The target, the BRCT domain of DNA ligase from Vesicomyosocius okutanii subsp. Calyptogena okutanii: DKRIVFTGKMNCPRNEMKKHAKLVGIKVSTTISTKIDYLVIGSRVGQKKIQNAEKLGVVVMTEADYLSKITM

The starting binder, a nanobody of 120 residues: EVQLVESGGGLVQPGGSLTLSCAASGSIFGIGNMAWYRQAPGKKRELVAGIGSDGTTVYMDSVKGRFTISRDNAKNSVYLQMNSLRAEDTAVYYCAALYSSSSPFLFQYWGQGTLVTVSS

Co-folded model of the target and the binder:
């Protein structure tokens, strides 16, 4: 199963993005680790956090990137 | 190959109710994640309500309390009960389904849509 974390300040309500992830079978988590497949970042996310996620093999995308995938 | 067929759309006055149905047929494997989307003229298609394979339901805030999603797994069908309809609910409503947990962001199958018009 795929796992996703949302972090940072978001323009879209975070709960709506989480609802979509759950509907398509993606498990929502709060902790970035090697078990996480995707990290969706809003604003105010430190570069260290992004670099650490990338070192762990996590695919990083912006809020806008995520929204474009889920709206078709 | 899966086919989704929506029904139940129509013209209704504000405050009225409609029930949309979506029947899935074809090569169905397992319980799916199913959802209703809608698209109003000149707007992007948006999620309305969904029901996950584990039974979890979600509703967008604009419809919460007015719409209810349900399913009948034996009939491979999902339903949307729409109450207290408003003009802004006017849209083509699409049924969507995902039967594989490996598809990360996109529903695999979509119906042709059913038009709901809310007008005096």
């Amino acid at each position: 199963d795929k796992r996703i974390v949302f972090t940072g300040k978001m323009n879209c309500p975070r709960n709506e993005m989480k609802k979509h992830a759950k509907l398509v079978g993606i498990k929502v988590s709060t902790t970035i680790s090697t078990k996480i497949d995707y990290l969706v970042i809003g604003s105010r996310v430190g570069q260290k956090k992004i670099q650490n996620a990338e070192k762990l093999g996590v695919v990083v995308m912006t809020e806008a990137d995520y929204l474009s995938k889920i709206t078709m | 190959e899966v086919q989704l067929v929506e029904s139940g759309g129509g013209l209704v006055q504000p405050g009225g109710s409609l029930t949309l149905s979506c029947a899935a047929s074809g090569s169905i494997f397992g319980i799916g994640n199913m959802a209703w989307y809608r698209q109003a003229p000149g707007k992007k298609r948006e999620l309305v309500a969904g029901i996950g394979s584990d039974g979890t339901t979600v509703y967008m805030d604009s419809v919460k309390g007015r719409f209810t999603i349900s399913r009948d797994n034996a009939k491979n069908s999902v339903y949307l009960q729409m109450n207290s309809l408003r003009a802004e609910d006017t849209a083509v409503y699409y049924c969507a389904a995902l039967y594989s947990s490996s598809s990360p962001f996109l529903f695999q199958y979509w119906g042709q849509g059913t038009l709901v018009t809310v007008s005096s």

The site comprised a target helix bearing E16, K19, L23 and V24, and a neighbouring patch formed by I26, Y38, M61, Y66 and K69. The binder met the helix with all three CDRs and part of its framework, while F105 of CDR3 lay on the patch. Both chains are numbered sequentially, without an antibody scheme. All structures and binding outcomes were computed rather than measured. Each mutant was made from, and compared with, the best design so far, called the reference.

The predicted interaction of N33M+Y59D lost strength against the starting reference. In CDR1, N33 had hydrogen-bonded to the backbone of target L23, a role methionine cannot fill, while in CDR2 the backbone of Y59 had bonded to target K19. The mutant could not be placed reliably, and this comparison did not separate the mutations.

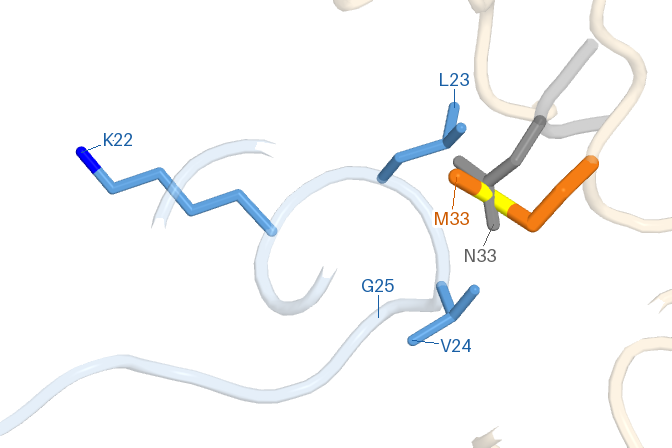
N33M near target K22, L23, V24 and G25, with the old side chain gray, the new one orange and target residues blue. Only one of the repeated predictions is pictured each time, with dashes for its possible hydrogen bonds; the text counts only contacts that most of the models share.

L106Y was predicted to bind about as strongly as the reference and was not kept. In CDR3, the leucine had only grazed target K69 and M72, whereas the larger tyrosine rested against both. The closer contact brought no evident benefit.

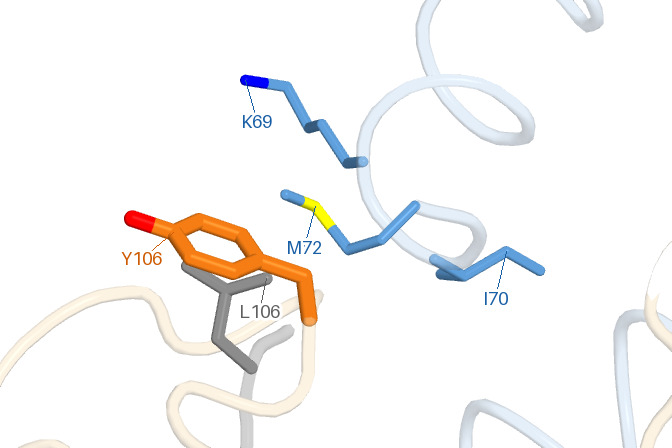
L106Y with target K69, I70 and M72.

According to the prediction, I51Y+G52F+S103T bound better, and it became the reference. In CDR2, F52 lay against target K22 and L23, where glycine had scarcely reached L23. Position 51 stayed marginal, and position 103 in CDR3 made no lasting contact. Elsewhere, the backbone of binder F105 gained a hydrogen bond to target H20. Burial of nonpolar helix surface by the new ring was a plausible cause, although G52F was not tested alone.

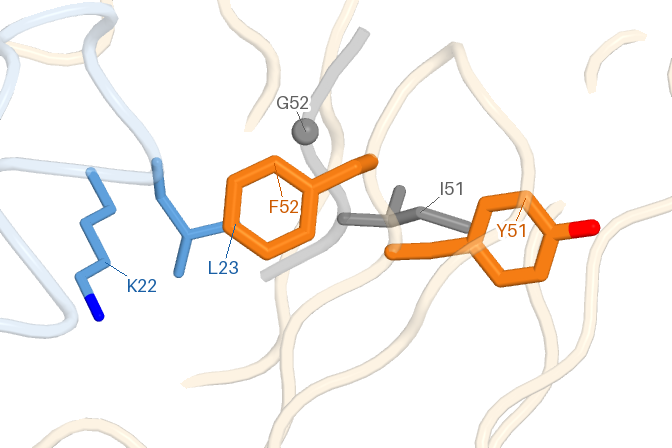
G52F and I51Y with target K22 and L23.

With A35K, the modelled interaction lost much of its strength. The CDR1 alanine had lightly touched target L23, and no dependable complex emerged for the mutant. A long, charged side chain was probably hard to accommodate beside this hydrophobic stretch of helix.

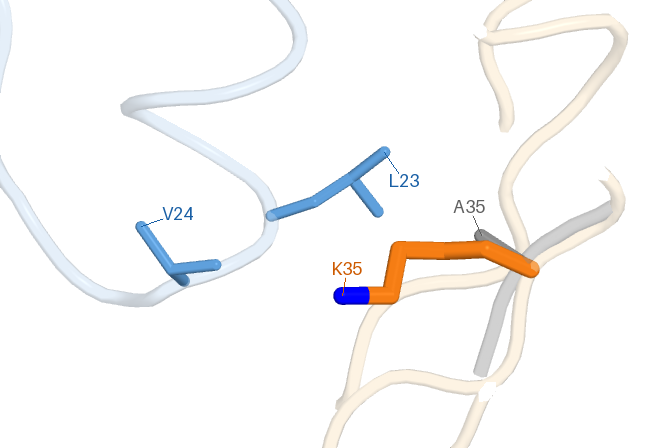
A35K laid onto the reference pose, with target L23 and V24.

L98Y was predicted to bind far less strongly than the reference. L98, in CDR3, had made an aliphatic contact with target V24. The mutant's position was uncertain, so a poorer fit of the bulky ring could only be inferred.

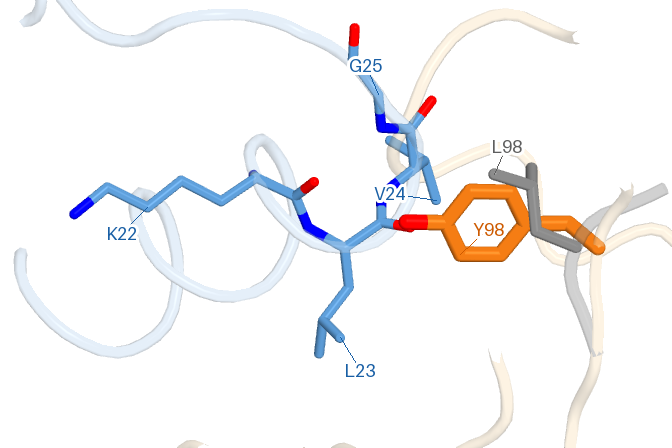
L98Y laid onto the reference pose, with target K22, L23, V24 and G25.

In the prediction, M34G+G50E+F105H bound far worse. M34 in CDR1 and G50 in CDR2 had been just within reach of target L23, while F105 had covered the largely hydrophobic patch, including target I70. No reliable pose was found. A more polar ring, a charge beside target L23 or a loosened nanobody core at position 34 could each have contributed.

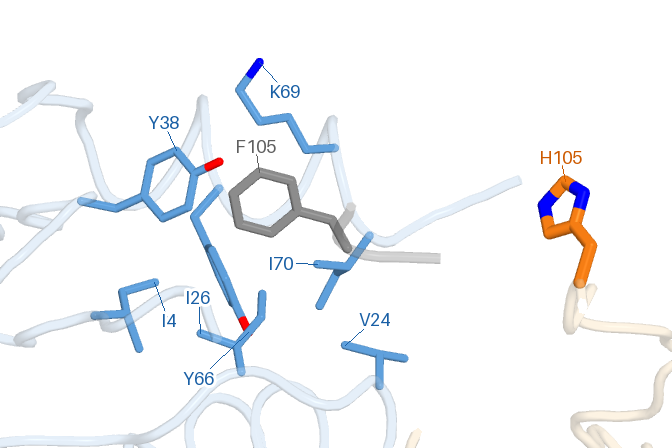
F105H laid onto the reference pose, with target I26, Y38, Y66, K69 and I70.

The computed interaction of L98R+F105H+L106Y fell far below that of the reference. These CDR3 positions had supplied nonpolar contacts: L98 to target V24, F105 to the patch, and L106, in this reference, to target I70 and M72. All became more polar, and the binding mode was unresolved. Since L106Y had been tolerated earlier, suspicion fell on the other two mutations.

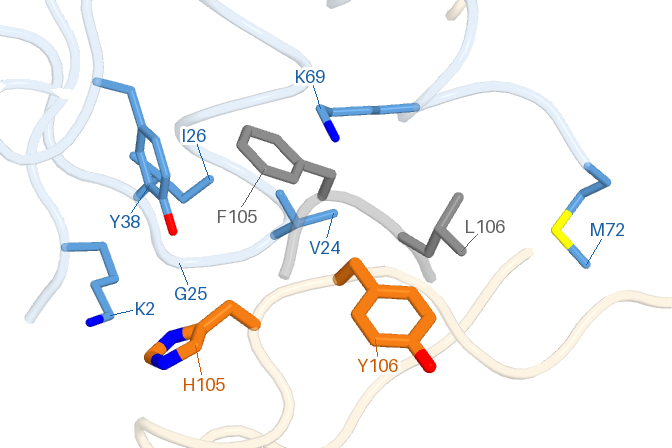
F105H and L106Y laid onto the reference pose, with target V24, I26, Y38, K69 and M72.

A35I+F105Q+F107M was expected to bind much less strongly than the reference. It enlarged the side chain next to target L23 and removed two CDR3 rings, F105 from the patch and F107 from target H20, L23 and V24. Lost aromatic packing was a reasonable explanation, but there was no trustworthy structure to support it.

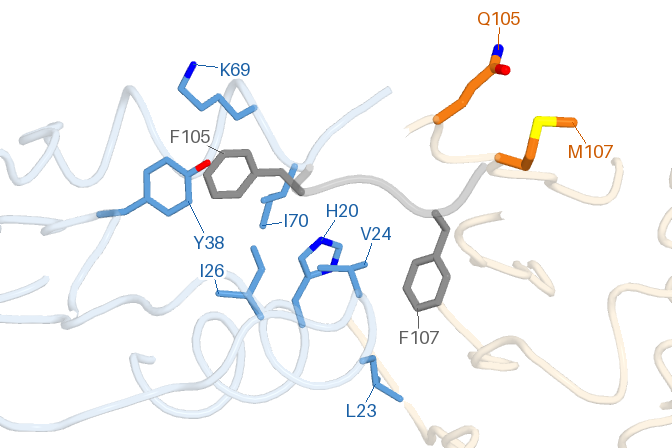
F105Q and F107M laid onto the reference pose, with target H20, L23, V24, I26 and Y38.

According to the prediction, G50A+L98I+F105H bound far worse. G50A added a methyl group near target L23, and L98I moved the branch point of the side chain facing target V24. Like the other F105H mutants, this one had no well-defined placement. That pattern implicated the histidine, although it always came with other mutations.

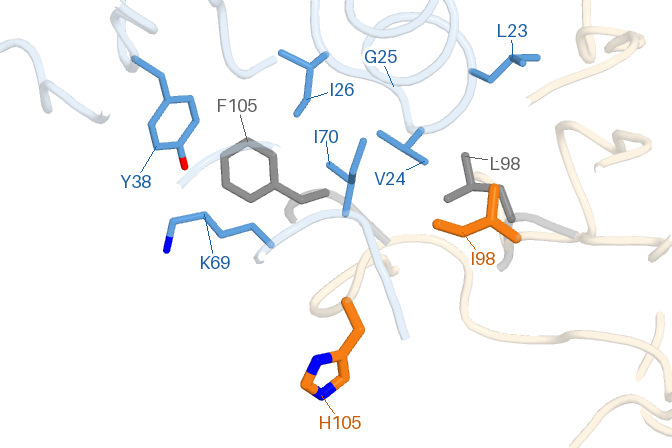
F105H and L98I laid onto the reference pose, with target L23, V24, I26 and Y38.

The predicted interaction of P104E+L106M gained strength, and this mutant became the reference. Flexible M106 preserved the leucine's contacts with target I70 and M72. Position 104 remained peripheral, brushing target V24 and I26 instead of Y38. In the framework, L47 now met target H20, M60 regained target K19, and the D61 backbone bonded to target E16. Binder E46 no longer sat near the like charge of target E16, though the F105 backbone bond was lost. The gain may have reflected this wider settling and could not be assigned to either mutation.

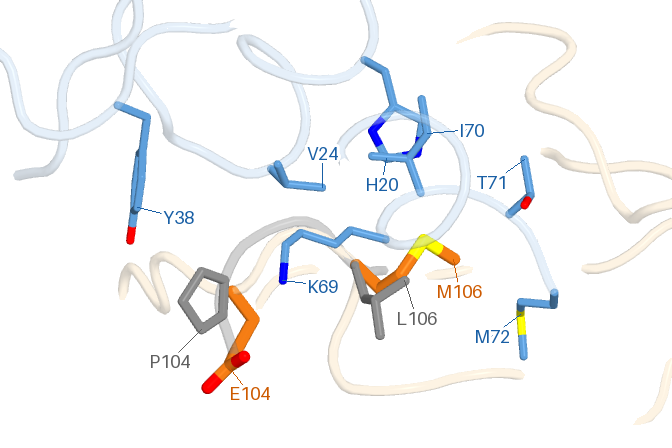
L106M and P104E with target V24, Y38, I70 and M72.

F52L+F105L was computed to bind less strongly than the reference. L52 kept target L23 but lost K22, and L105 kept target I26 and Y38 but lost M61, Y66, K69 and I70. Hydrophobicity alone seemed insufficient at one or both positions, since leucine covered less surface than phenylalanine.

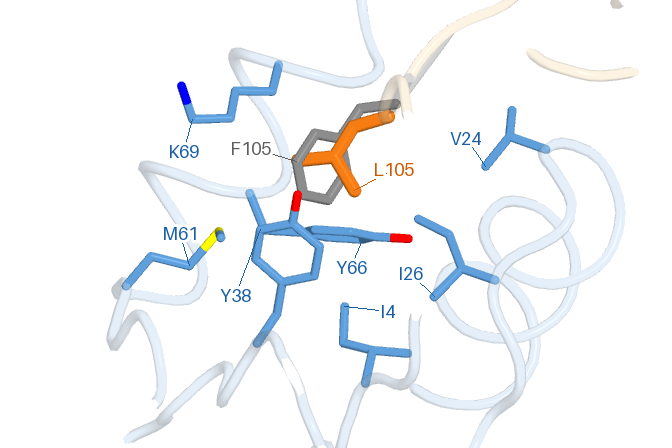
F105L with target I26, Y38, M61, Y66 and K69.

In the prediction, E104F bound worse than the reference. Like the glutamate, the ring only skimmed target V24 and I26, and among several shifts elsewhere, binder F105 lost target I70. A hydrophobic group with little opportunity for burial may have suited this edge position less well than a charged one.

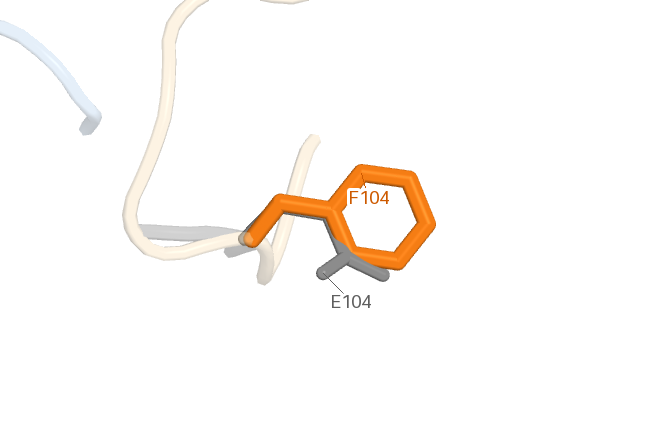
E104F, with no target residue close enough to be drawn.

With Y51I, the modelled interaction gained strength, and the mutant became the reference. This restored the starting residue and suggested that the earlier gain had come from G52F or S103T. Both tyrosine and isoleucine made only glancing contact with target L23, and binder F105 lost target I70, so the contacts did not explain the improvement.

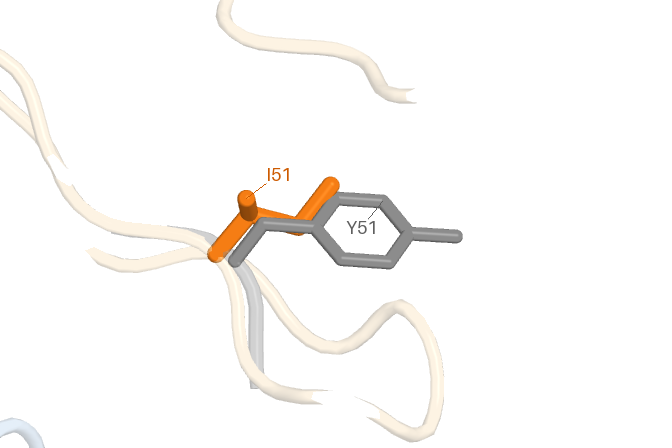
Y51I, with no target residue close enough to be drawn.

G50F+L98M+T103H was predicted to bind far less strongly than the reference. The nanobody adopted a different pose, with F50 against target L67, M98 displaced from target V24 to the fringe of T71, and H103 just reaching target L23. A ring in place of G50 may have left too little room for the target helix, but its effect was not isolated.

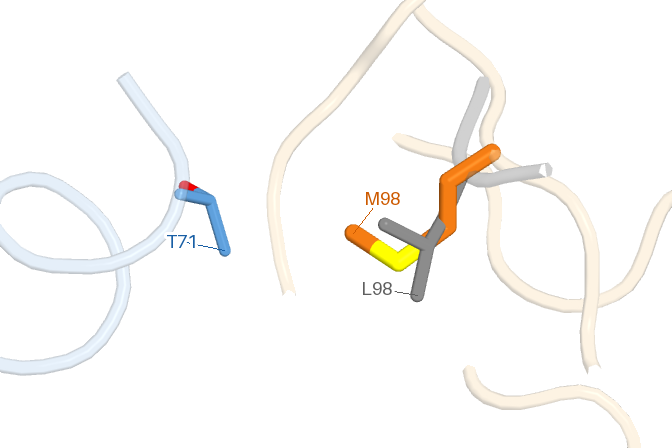
L98M with target T71, the old binder laid onto the new pose.

According to the prediction, V58Y+L98M bound far worse. In CDR2, V58 had spanned target K19 and L23, whereas tyrosine retained only K19. M98 still met target V24. Farther away, framework K44 lost target T71 and M72, and R45 lost its backbone hydrogen bond to target M72. Either change of shape could have disturbed the seating of the binder.

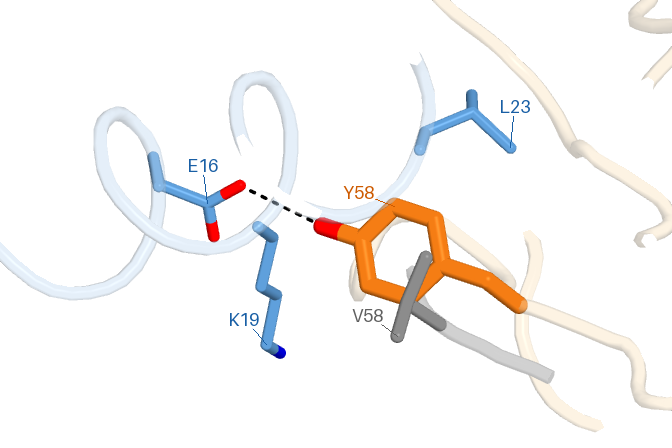
V58Y with target E16, K19 and L23.

The computed interaction of Y59T+L98Y lost strength against the reference. T59 preserved the backbone bond to target K19. Y98 was accommodated this time, touching target V24 and hydrogen-bonding to its backbone, and binder D61 gained a salt bridge to target K19. These additions apparently did not offset the losses, as binder K44 left target T71 and M72 and binder F105 left target M61.

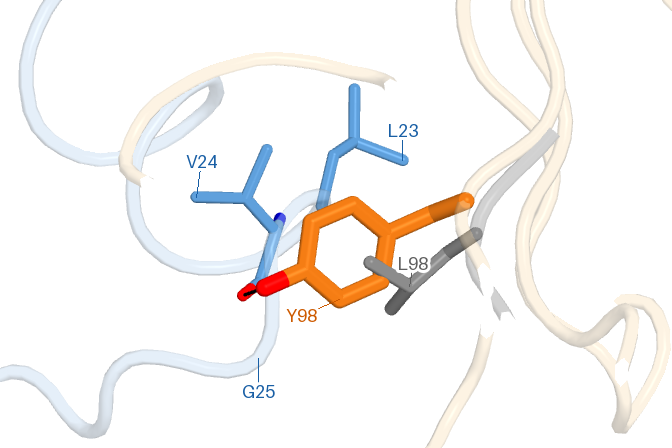
L98Y with target L23, V24 and G25.

Y59D was expected to bind about as strongly as the reference and was not carried forward. Its hydrogen bond to target K19 survived, as suits a bond made by the backbone, although that between binder R45 and target M72 was lost. This tolerance pointed to N33M as the likelier liability in the first mutant, albeit in a different background.

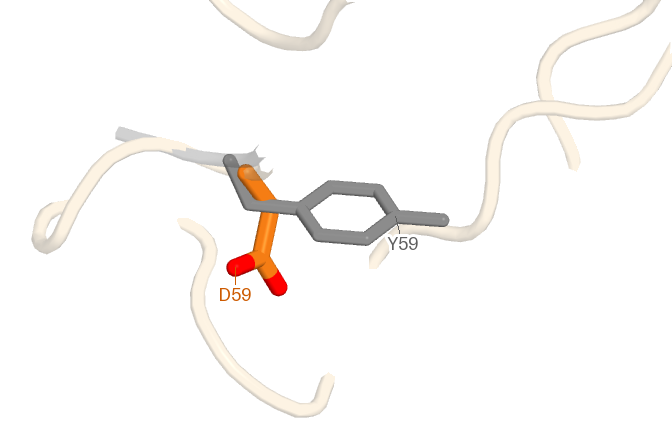
Y59D, with no target residue close enough to be drawn.

In the prediction, Y59D+M106F+F107Y bound worse than the reference. D59 again held target K19, but F106 lay on target V24 and I26 instead of I70 and M72, and Y107 gave up the phenylalanine's contacts with target L23 and V24. Binder K44 and R45 also released the target's C-terminus. As Y59D alone was neutral, the rearranged CDR3 pair was the probable cause.

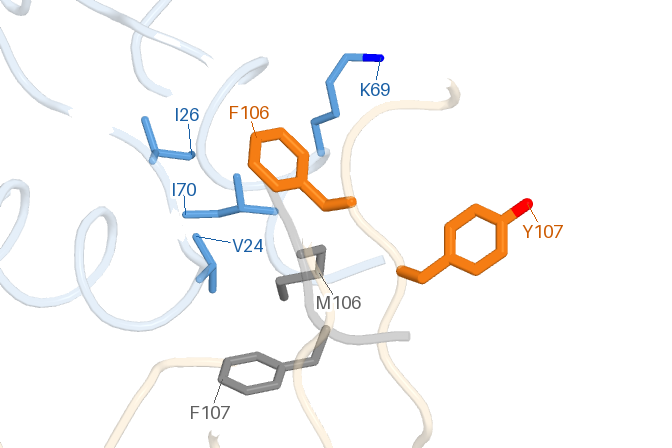
M106F and F107Y with target V24, I26, K69 and I70, the old binder laid onto the new pose.

The best design of the series was the Y51I mutant, which differed from the start by G52F+S103T+P104E+L106M. It was predicted to bind far better than the start, and its interface was modelled with moderate confidence.

Its sequence: EVQLVESGGGLVQPGGSLTLSCAASGSIFGIGNMAWYRQAPGKKRELVAGIFSDGTTVYMDSVKGRFTISRDNAKNSVYLQMNSLRAEDTAVYYCAALYSSSTEFMFQYWGQGTLVTVSS

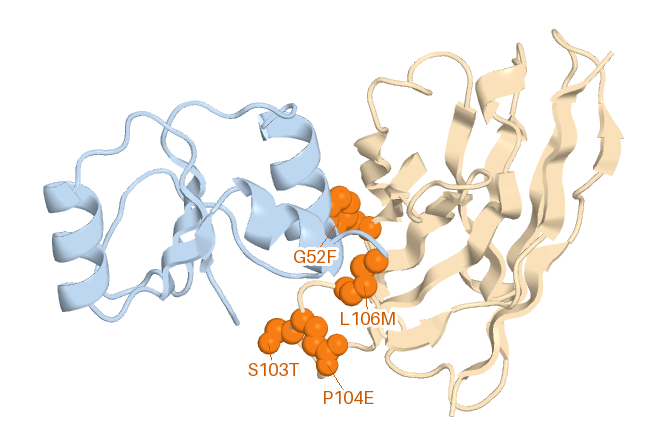
The final complex, with the target pale blue, the binder pale orange and side chains that differ from the start as orange spheres.

Overall, the predictions favored close nonpolar cover of target L23 and V24, supplied by phenylalanines at binder positions 52 and 107 and by aliphatic L47, V58 and L98. They favored phenylalanine at 105 for the patch around target I26 and Y38, and methionine at 106 against target I70 and M72, accompanied by glutamate rather than phenylalanine at 104. Isoleucine was preferred to tyrosine at 51. Around this core, the side chains of binder N33 and Y37 hydrogen-bonded to target L23 and H20, and the backbones of binder R45, Y59 and D61 to target M72, K19 and E16. The predictions disfavored bulk or charge at binder positions 35 and 50, replacement of L98, and smaller or more polar residues at 105, although much of that evidence came from combined mutations.